# Fitting a minibinder to the helices of a DUF1311 protein

A tyrosine sits on one helix of the DUF1311 domain-containing protein from Pontixanthobacter luteolus, with a lysine one turn before it and a leucine one turn after. An 81-residue minibinder was modelled against this surface and mutated step by step, each mutation being made on the template, the best design so far. All structures and outcomes here were predicted by computer, and none was tested in the laboratory.

Target sequence: MLISSILLSLSTPEHPDTLNCAEIVDDDLATMCARDRLTESSAALKSEYVKMLELMNRIDEDGQPVGFVSDITATEEFGRAHGNWLNYRDFHCYFEGRLSKGALRIPSTILLCRARMNWEKTDQFRDYQIMARDHK

Starting binder: SAKAAYIAVSGLVESDEEKKAFLQVIREVIREDLPGEKVDEDDSDEALGKAAEILLKNGATYEDLGEAYEIAKKRLEEANQ

Predicted complex (target, then binder):
């Protein structure tokens, strides 16, 4: 057996409604709520990122298309793009947190921003996977 | 390549602690299922890339690596209690 029996399958959570955290008046409770939303969205993003890596790897295994030459693989291109997007997300959400209506609201604003962006990227990955299934 | 494997799996890792834990899980899988393979014992990015590449070349999928990462995360959470 090539893979240890200690590995387990993953599940993808449903796309949650994050608007309720932003309406919580107590700043500490809002932050706790936002952490849960971030955890849920991060798990979904990582699950779909793994599926994207599988897709890119299959493209690499099929070889380069006629008339296209690249020095790097699709897997490497995608991984680099995703790494850059993660950095963009983090800086964007820190900047967005500075627009909060008080210092105690900043943490929940940052966390909800990251959760929102994670779900948007997750949806984008799912769309790419649908597009790939229609590809000849 | 080990560089491509590192770049791919680095998108899962959010801290040096997660990197170290993830690498340890991958090493355990290699030791149990691929005893002839040699892996570096340091915690460098290169070591992670090489270890991940070994699994991928021997039939592992990126889903398997994702599962290994989740195991690593759970271990870290338990250790920090």
């Amino acid at each position: 057996m090539l893979i240890s029996s200690i590995l387990l399958s993953l599940s993808t959570p449903e796309h949650p409604d994050t608007l309720n955290c932003a309406e919580i008046v107590d700043d500490d409770l809002a932050t706790m709520c936002a952490r849960d939303r971030l955890t849920e969205s991060s798990a979904a993003l990582k699950s779909e990122y793994v599926k994207m890596l599988e897709l890119m790897n299959r493209i690499d295994e099929d070889g380069q298309p006629v008339g296209f030459v690249s020095d790097i693989t699709a897997t490497e291109e995608f991984g680099r793009a995703h790494g850059n997007w993660l950095n963009y997300r983090d800086f964007h959400c820190y900047f967005e947190g500075r627009l909060s209506k008080g210092a105690l609201r900043i943490p929940s604003t940052i966390l909800l921003c990251r959760a929102r962006m994670n779900w948007e990227k997750t949806d984008q990955f799912r769309d790419y996977q649908i597009m790939a299934r229609d590809h000849k | 390549s080990a560089k491509a494997a590192y770049i791919a799996v680095s998108g899962l890792v959010e801290s040096d602690e997660e990197k170290k834990a993830f690498l340890q899980v991958i090493r355990e899988v290699i030791r149990e299922d691929l005893p002839g393979e040699k892996v570096d014992e340091d915690d460098s990015d290169e070591a992670l890339g090489k270890a991940a590449e070994i699994l991928l070349k021997n039939g592992a999928t990126y889903e398997d690596l994702g599962e290994a990462y989740e195991i690593a995360k759970k271990r870290l959470e338990e250790a920090n209690q």

In the starting model, binder helix 1 lay against the target's K46, Y49, L53, E76, G79 and R80. Binder helix 4 met K46, L53, E54 and N57, and both it and helix 2 reached the target's N-terminal segment.

## The start of helix 4 and the side of helix 2

The first step, Y62R, was strongly disfavored by the calculation. The binder's Y62 had rested against target L53, E54 and N57, with a backbone hydrogen bond to E54. With arginine, no reliable binding arrangement emerged. A flexible, charged side chain probably could not replace the ring's broad contact with L53, even with a glutamate nearby.

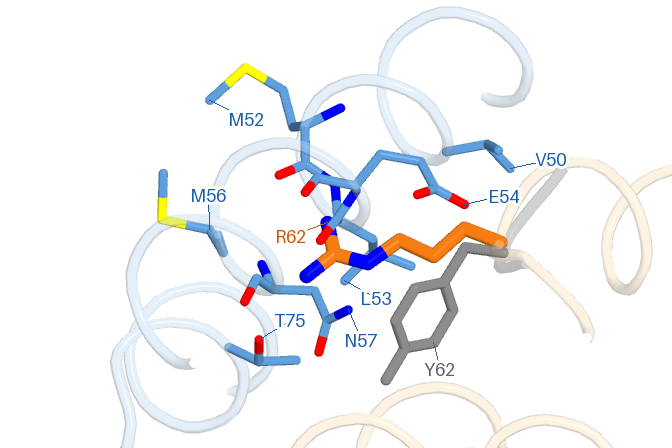
Y62R laid onto the template's pose near L53, E54 and N57, with the old side chain in gray, the new one in orange and target residues in blue. In every panel, a dashed line is a polar contact in that particular model; only those that persist from model to model count as bonds in the text.

D33H, in helix 2, was predicted to be neutral and was not kept. The aspartate had touched target L2, I3 and S4 and hydrogen-bonded to the backbone of I3 and S4. Histidine held no lasting contact, while binder L12 picked up target V50. This attachment to the N-terminus appeared dispensable.

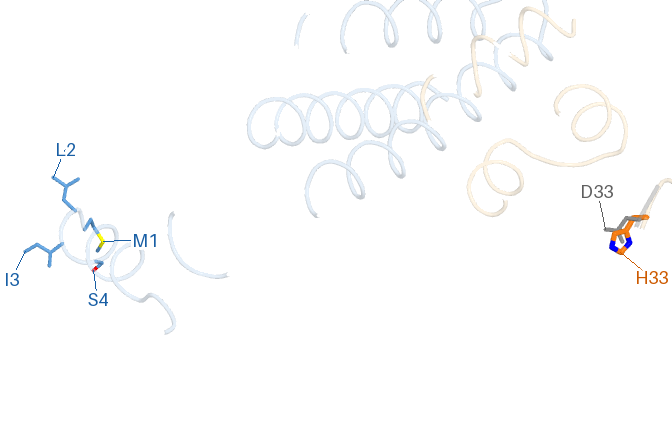
D33H beside target L2, I3 and S4.

Next door, E32A also made little predicted difference, and the template stayed the same. The glutamate had only grazed target S4, and alanine lost even that as the binder shifted position.

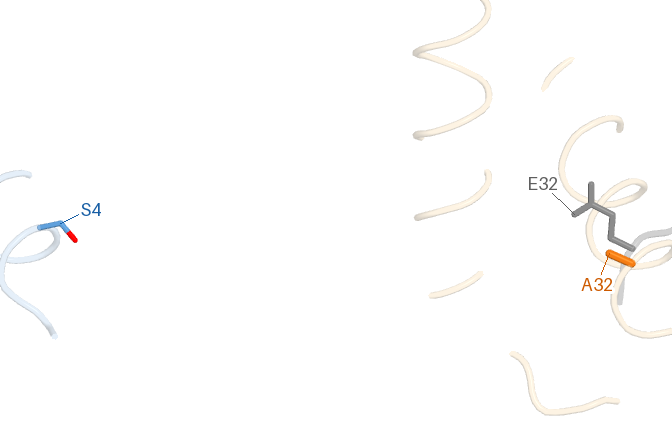
E32A beside target S4.

## The end of helix 1

G11P was predicted to be beneficial and became the template. Glycine had merely brushed target Y49, H82 and L86, whereas proline packed against Y49. The binder moved, and its L12 gained contact with target V50. Proline often disrupts helices, but near the end of this one its rigid ring may have steadied the backbone while covering the tyrosine.

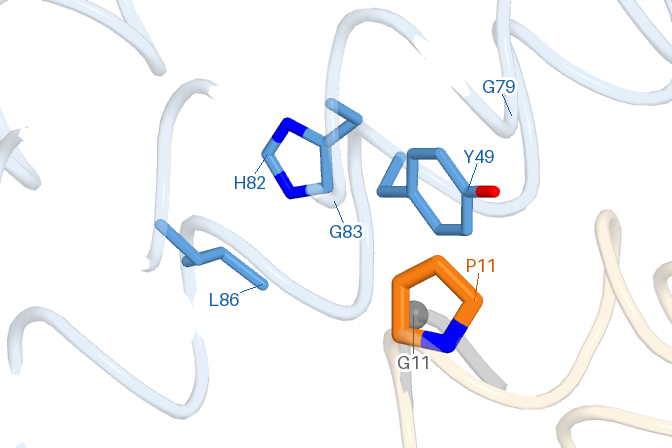
G11P with target Y49, H82 and L86.

The calculation disfavored L12I. Leucine had lain against target K46, Y49 and V50 and made a backbone hydrogen bond to K46, but isoleucine kept only the Y49 contact. The two are equally large and nonpolar, so shape was the likely difference: isoleucine branches closer to the backbone.

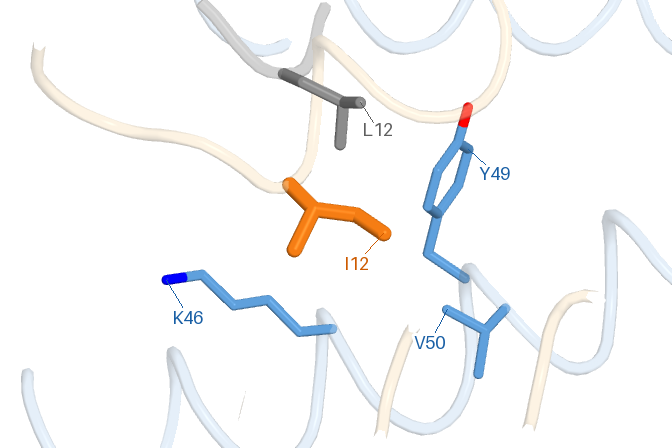
L12I with target K46, Y49 and V50.

L12D was expected to hurt badly. Leucine's contacts gave way to a complex that could not be modelled with confidence. Although aspartate might in principle pair with target K46, it would put a charge against Y49 and V50, which presumably needed a nonpolar partner.

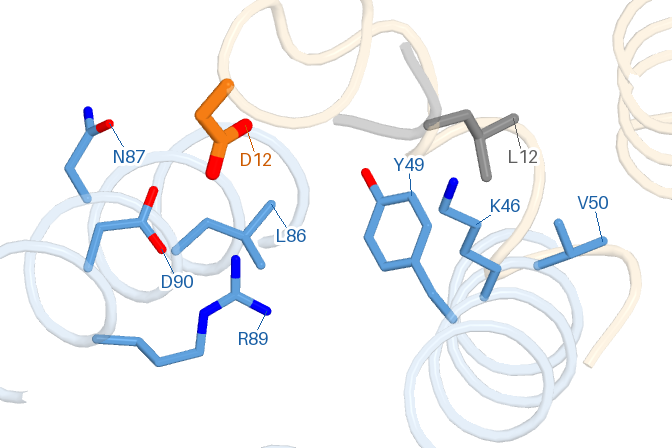
L12D laid onto the template's pose near target K46, Y49 and V50.

## Around K46 and across to R80

Y69L, in helix 4, was predicted to be strongly deleterious. The tyrosine had both packed against target K46 and hydrogen-bonded to it. Leucine made no stable contact, and binder E14 lost a hydrogen bond to target S42. An aromatic ring can lie along a lysine's carbon chain while a hydroxyl supplies a polar partner, and leucine has neither.

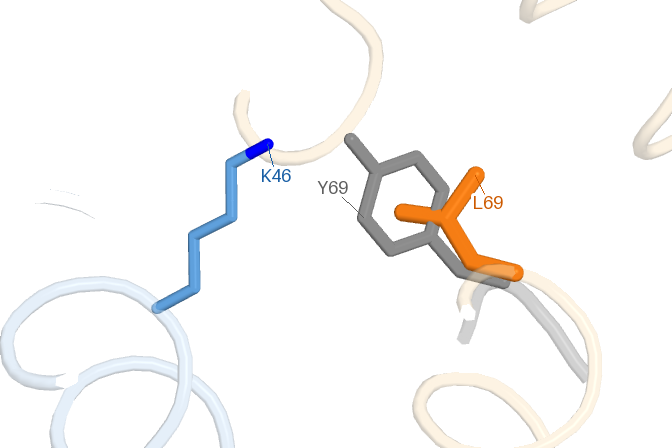
Y69L beside target K46.

One turn away, G66V was also heavily disfavored. Glycine had scarcely reached target V50, and with valine the binder found no dependable placement. The contacts did not reveal why, though valine's branching next to the backbone may have suited this helical position poorly.

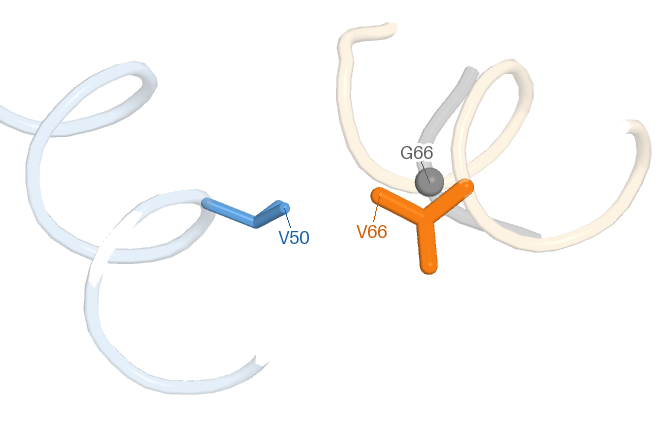
G66V beside target V50.

L12G carried a large predicted penalty. Removing the side chain that spanned target K46, Y49 and V50 left the binder's position uncertain. Since glycine adds no charge, the loss of leucine's packing, perhaps along with a looser backbone, seemed enough to do the damage.

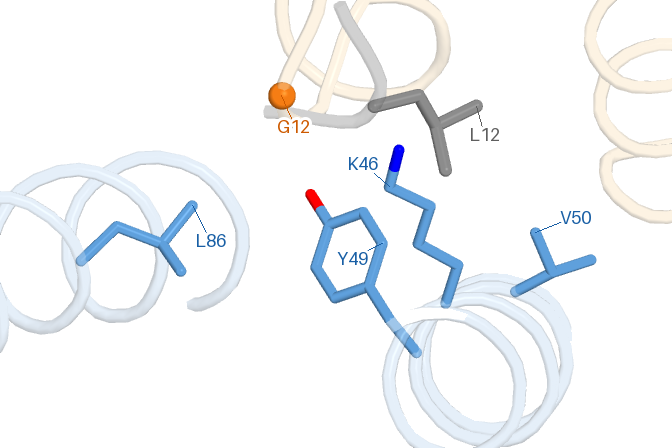
L12G laid onto the template's pose near target K46, Y49 and V50.

I7T was expected neither to help nor to hurt, and was not adopted. Threonine lay against target E76, G79 and R80, just as isoleucine had. This partly polar patch apparently accepted either branched side chain.

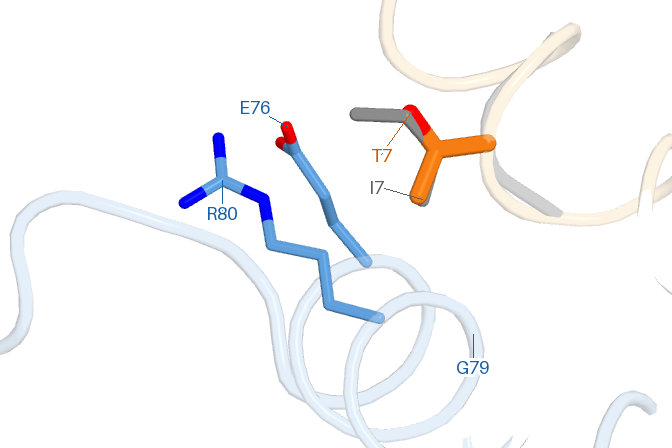
I7T with target E76, G79 and R80.

For L12R, the prediction was sharply unfavorable. Leucine's hold on target K46, Y49 and V50 was replaced by no credible binding mode. Arginine has the length to reach these residues, but it probably fitted their nonpolar surfaces badly and brought a positive charge near K46.

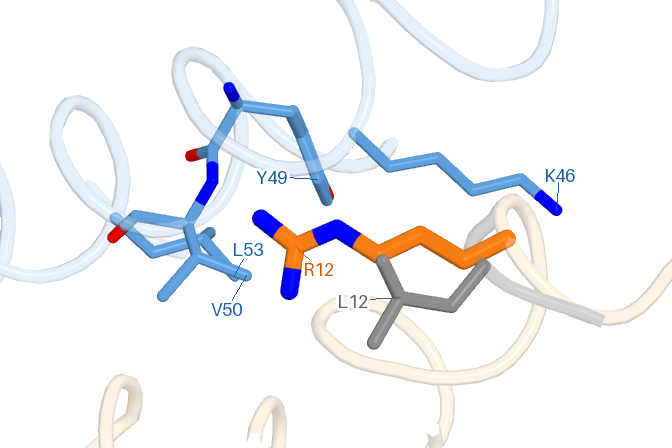
L12R laid onto the template's pose near target K46, Y49 and V50.

E18I, in helix 2, was strongly disfavored. The glutamate had made only glancing contact with target K46, and isoleucine made none that lasted. Yet binder L12 lost its backbone hydrogen bond to K46, and binder E14 lost both its packing on K46 and its hydrogen bond to S42. A new contact between binder T61 and target E54 did not compensate. E18 may have helped to position the nearby loop, or supplied useful negative charge near the lysine.

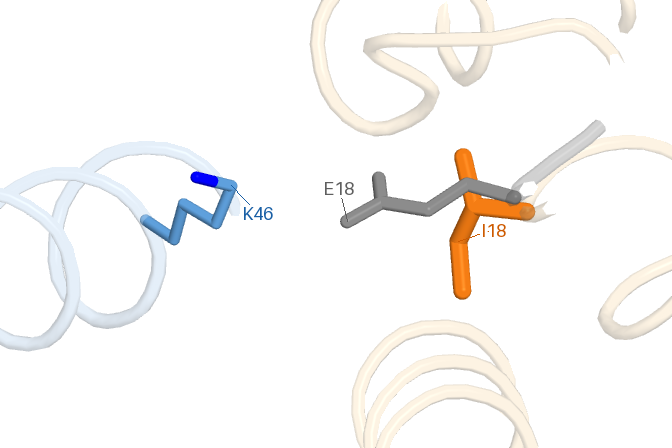
E18I beside target K46.

Y69M was predicted to hurt severely. Like leucine, methionine lost the tyrosine's packing and hydrogen bond with target K46, and binder E14 again let go of S42. Nonpolar bulk alone seemed insufficient, although neither mutation separated the role of the ring from that of the hydroxyl.

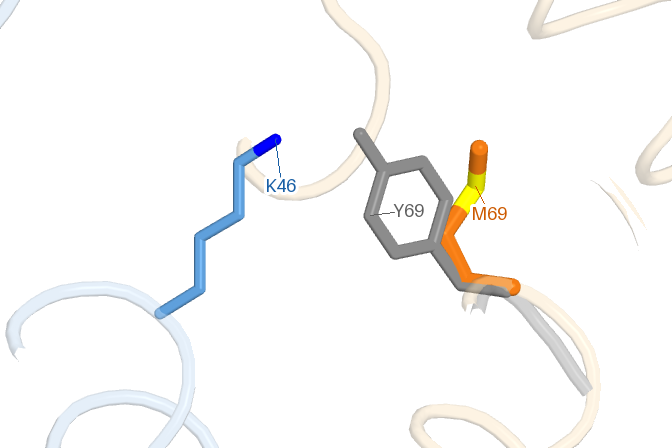
Y69M beside target K46.

## The stretch from Y49 to E54

E63H came out neutral in the calculation and was set aside. Histidine retained the backbone hydrogen bond to target E54 but lost the glutamate's packing against V50 and E54. The binder shifted, bringing its V29, E70 and I71 against target S4, L10 and L7, respectively. Once again, changes at the N-terminal segment came with little net effect.

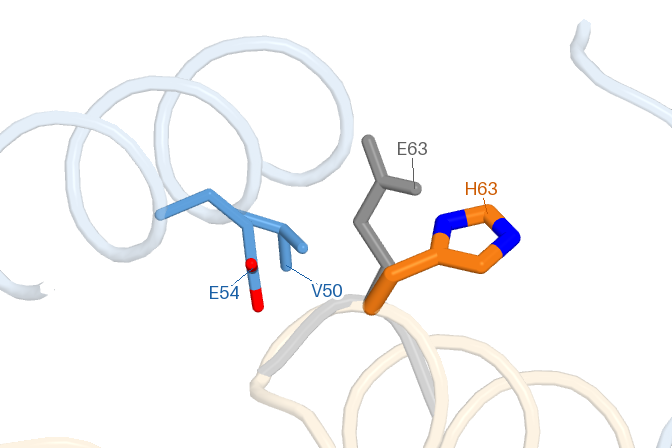
E63H near target V50 and E54, with the old binder laid onto the new pose.

A8V was expected to help, and it joined P11 in the template. Valine preserved alanine's backbone hydrogen bond to target Y49 and its contact with L53, and also reached T75, suggesting that the extra methyl groups filled spare room. Elsewhere, binder E18 formed a salt bridge with target K46, binder K73 no longer sat close to that like charge, and binder L12 lost contact with V50. These changes may also have affected the result.

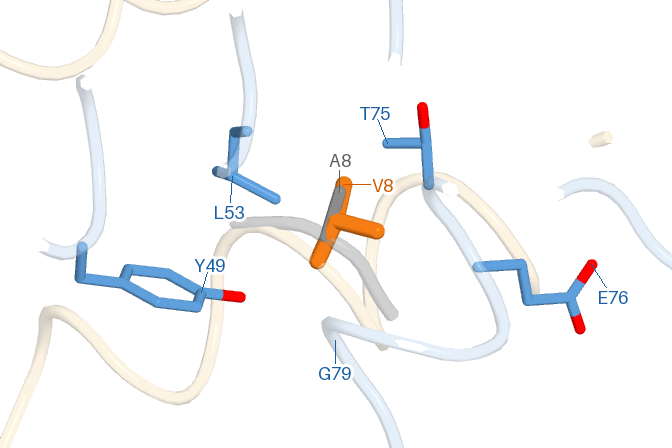
A8V with target Y49, L53 and T75.

P11S was predicted to be highly deleterious. Serine still touched target Y49, as proline had, but the salt bridge from binder E18 to target K46 disappeared. Together with the earlier comparison to glycine, this suggested that proline's rigidity or nonpolar ring mattered more than simply touching the tyrosine.

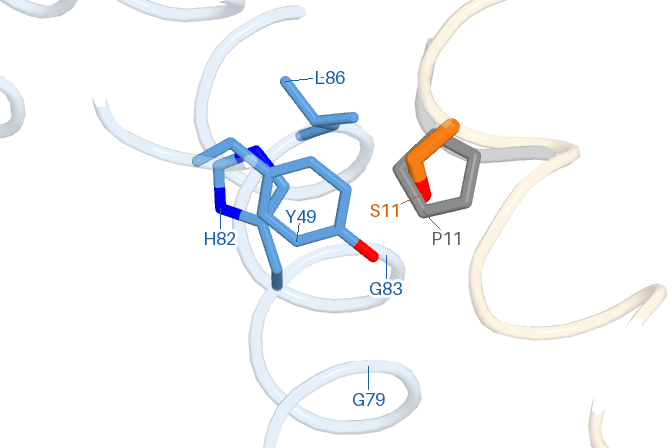
P11S with target Y49, H82 and L86.

G66L was favored by the calculation and was carried forward. Where glycine had hardly met target V50, leucine packed against both V50 and K46. Binder Y62 gained V50 while giving up N57, binder E63 stopped packing on E54, and the E18 salt bridge was lost. Leucine branches farther out than valine and is more at home in a helix, which may explain their opposite outcomes, although valine had been tried before A8V was in place.

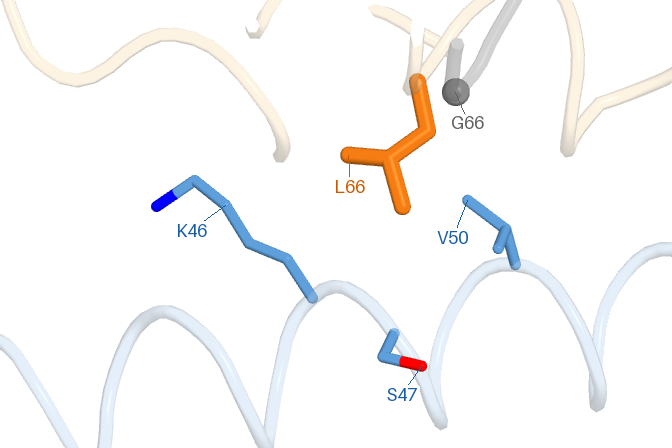
G66L with target K46, S47 and V50.

## What the target's surface asked for

The best design combined A8V, G11P and G66L, and was strongly favored over the start, with a confidently predicted interface.

Final binder: SAKAAYIVVSPLVESDEEKKAFLQVIREVIREDLPGEKVDEDDSDEALGKAAEILLKNGATYEDLLEAYEIAKKRLEEANQ

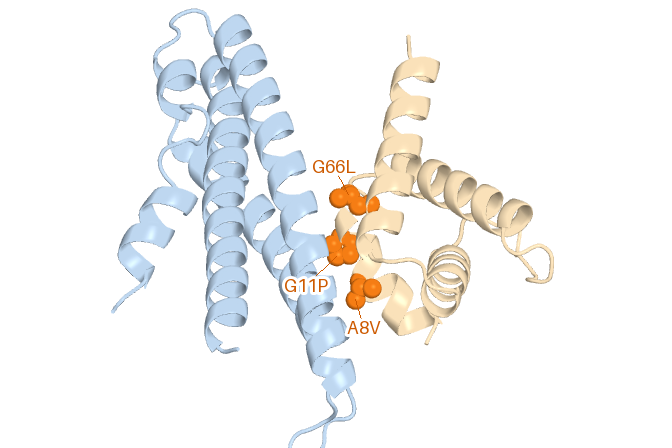
The final complex, with the target in pale blue, the binder in pale orange and the side chains that differ from the start as orange spheres.

The predictions favored close nonpolar packing along the target's K46, Y49, V50 and L53. From binder helix 1, that meant valine at position 8 against L53 and T75, proline at 11 on Y49, and leucine at 12 against K46 and Y49. From helix 4, it meant tyrosine at 62 across V50, L53, E54 and T75, leucine at 66 against K46 and V50, and tyrosine at 69 along K46. Acidic residues near that lysine also appeared suitable: binder E14 formed a salt bridge with it in the final model, and glutamate was preferred to isoleucine at 18.

The calculations argued against charge or glycine at position 12, arginine at 62, serine at 11, and leucine or methionine at 69. Branching next to the backbone was disfavored at 12 and 66, though it suited 8. Positions 7, 32, 33 and 63 tolerated the mutations tried, and contact with the target's N-terminal segment, absent from the final interface, appeared to add little.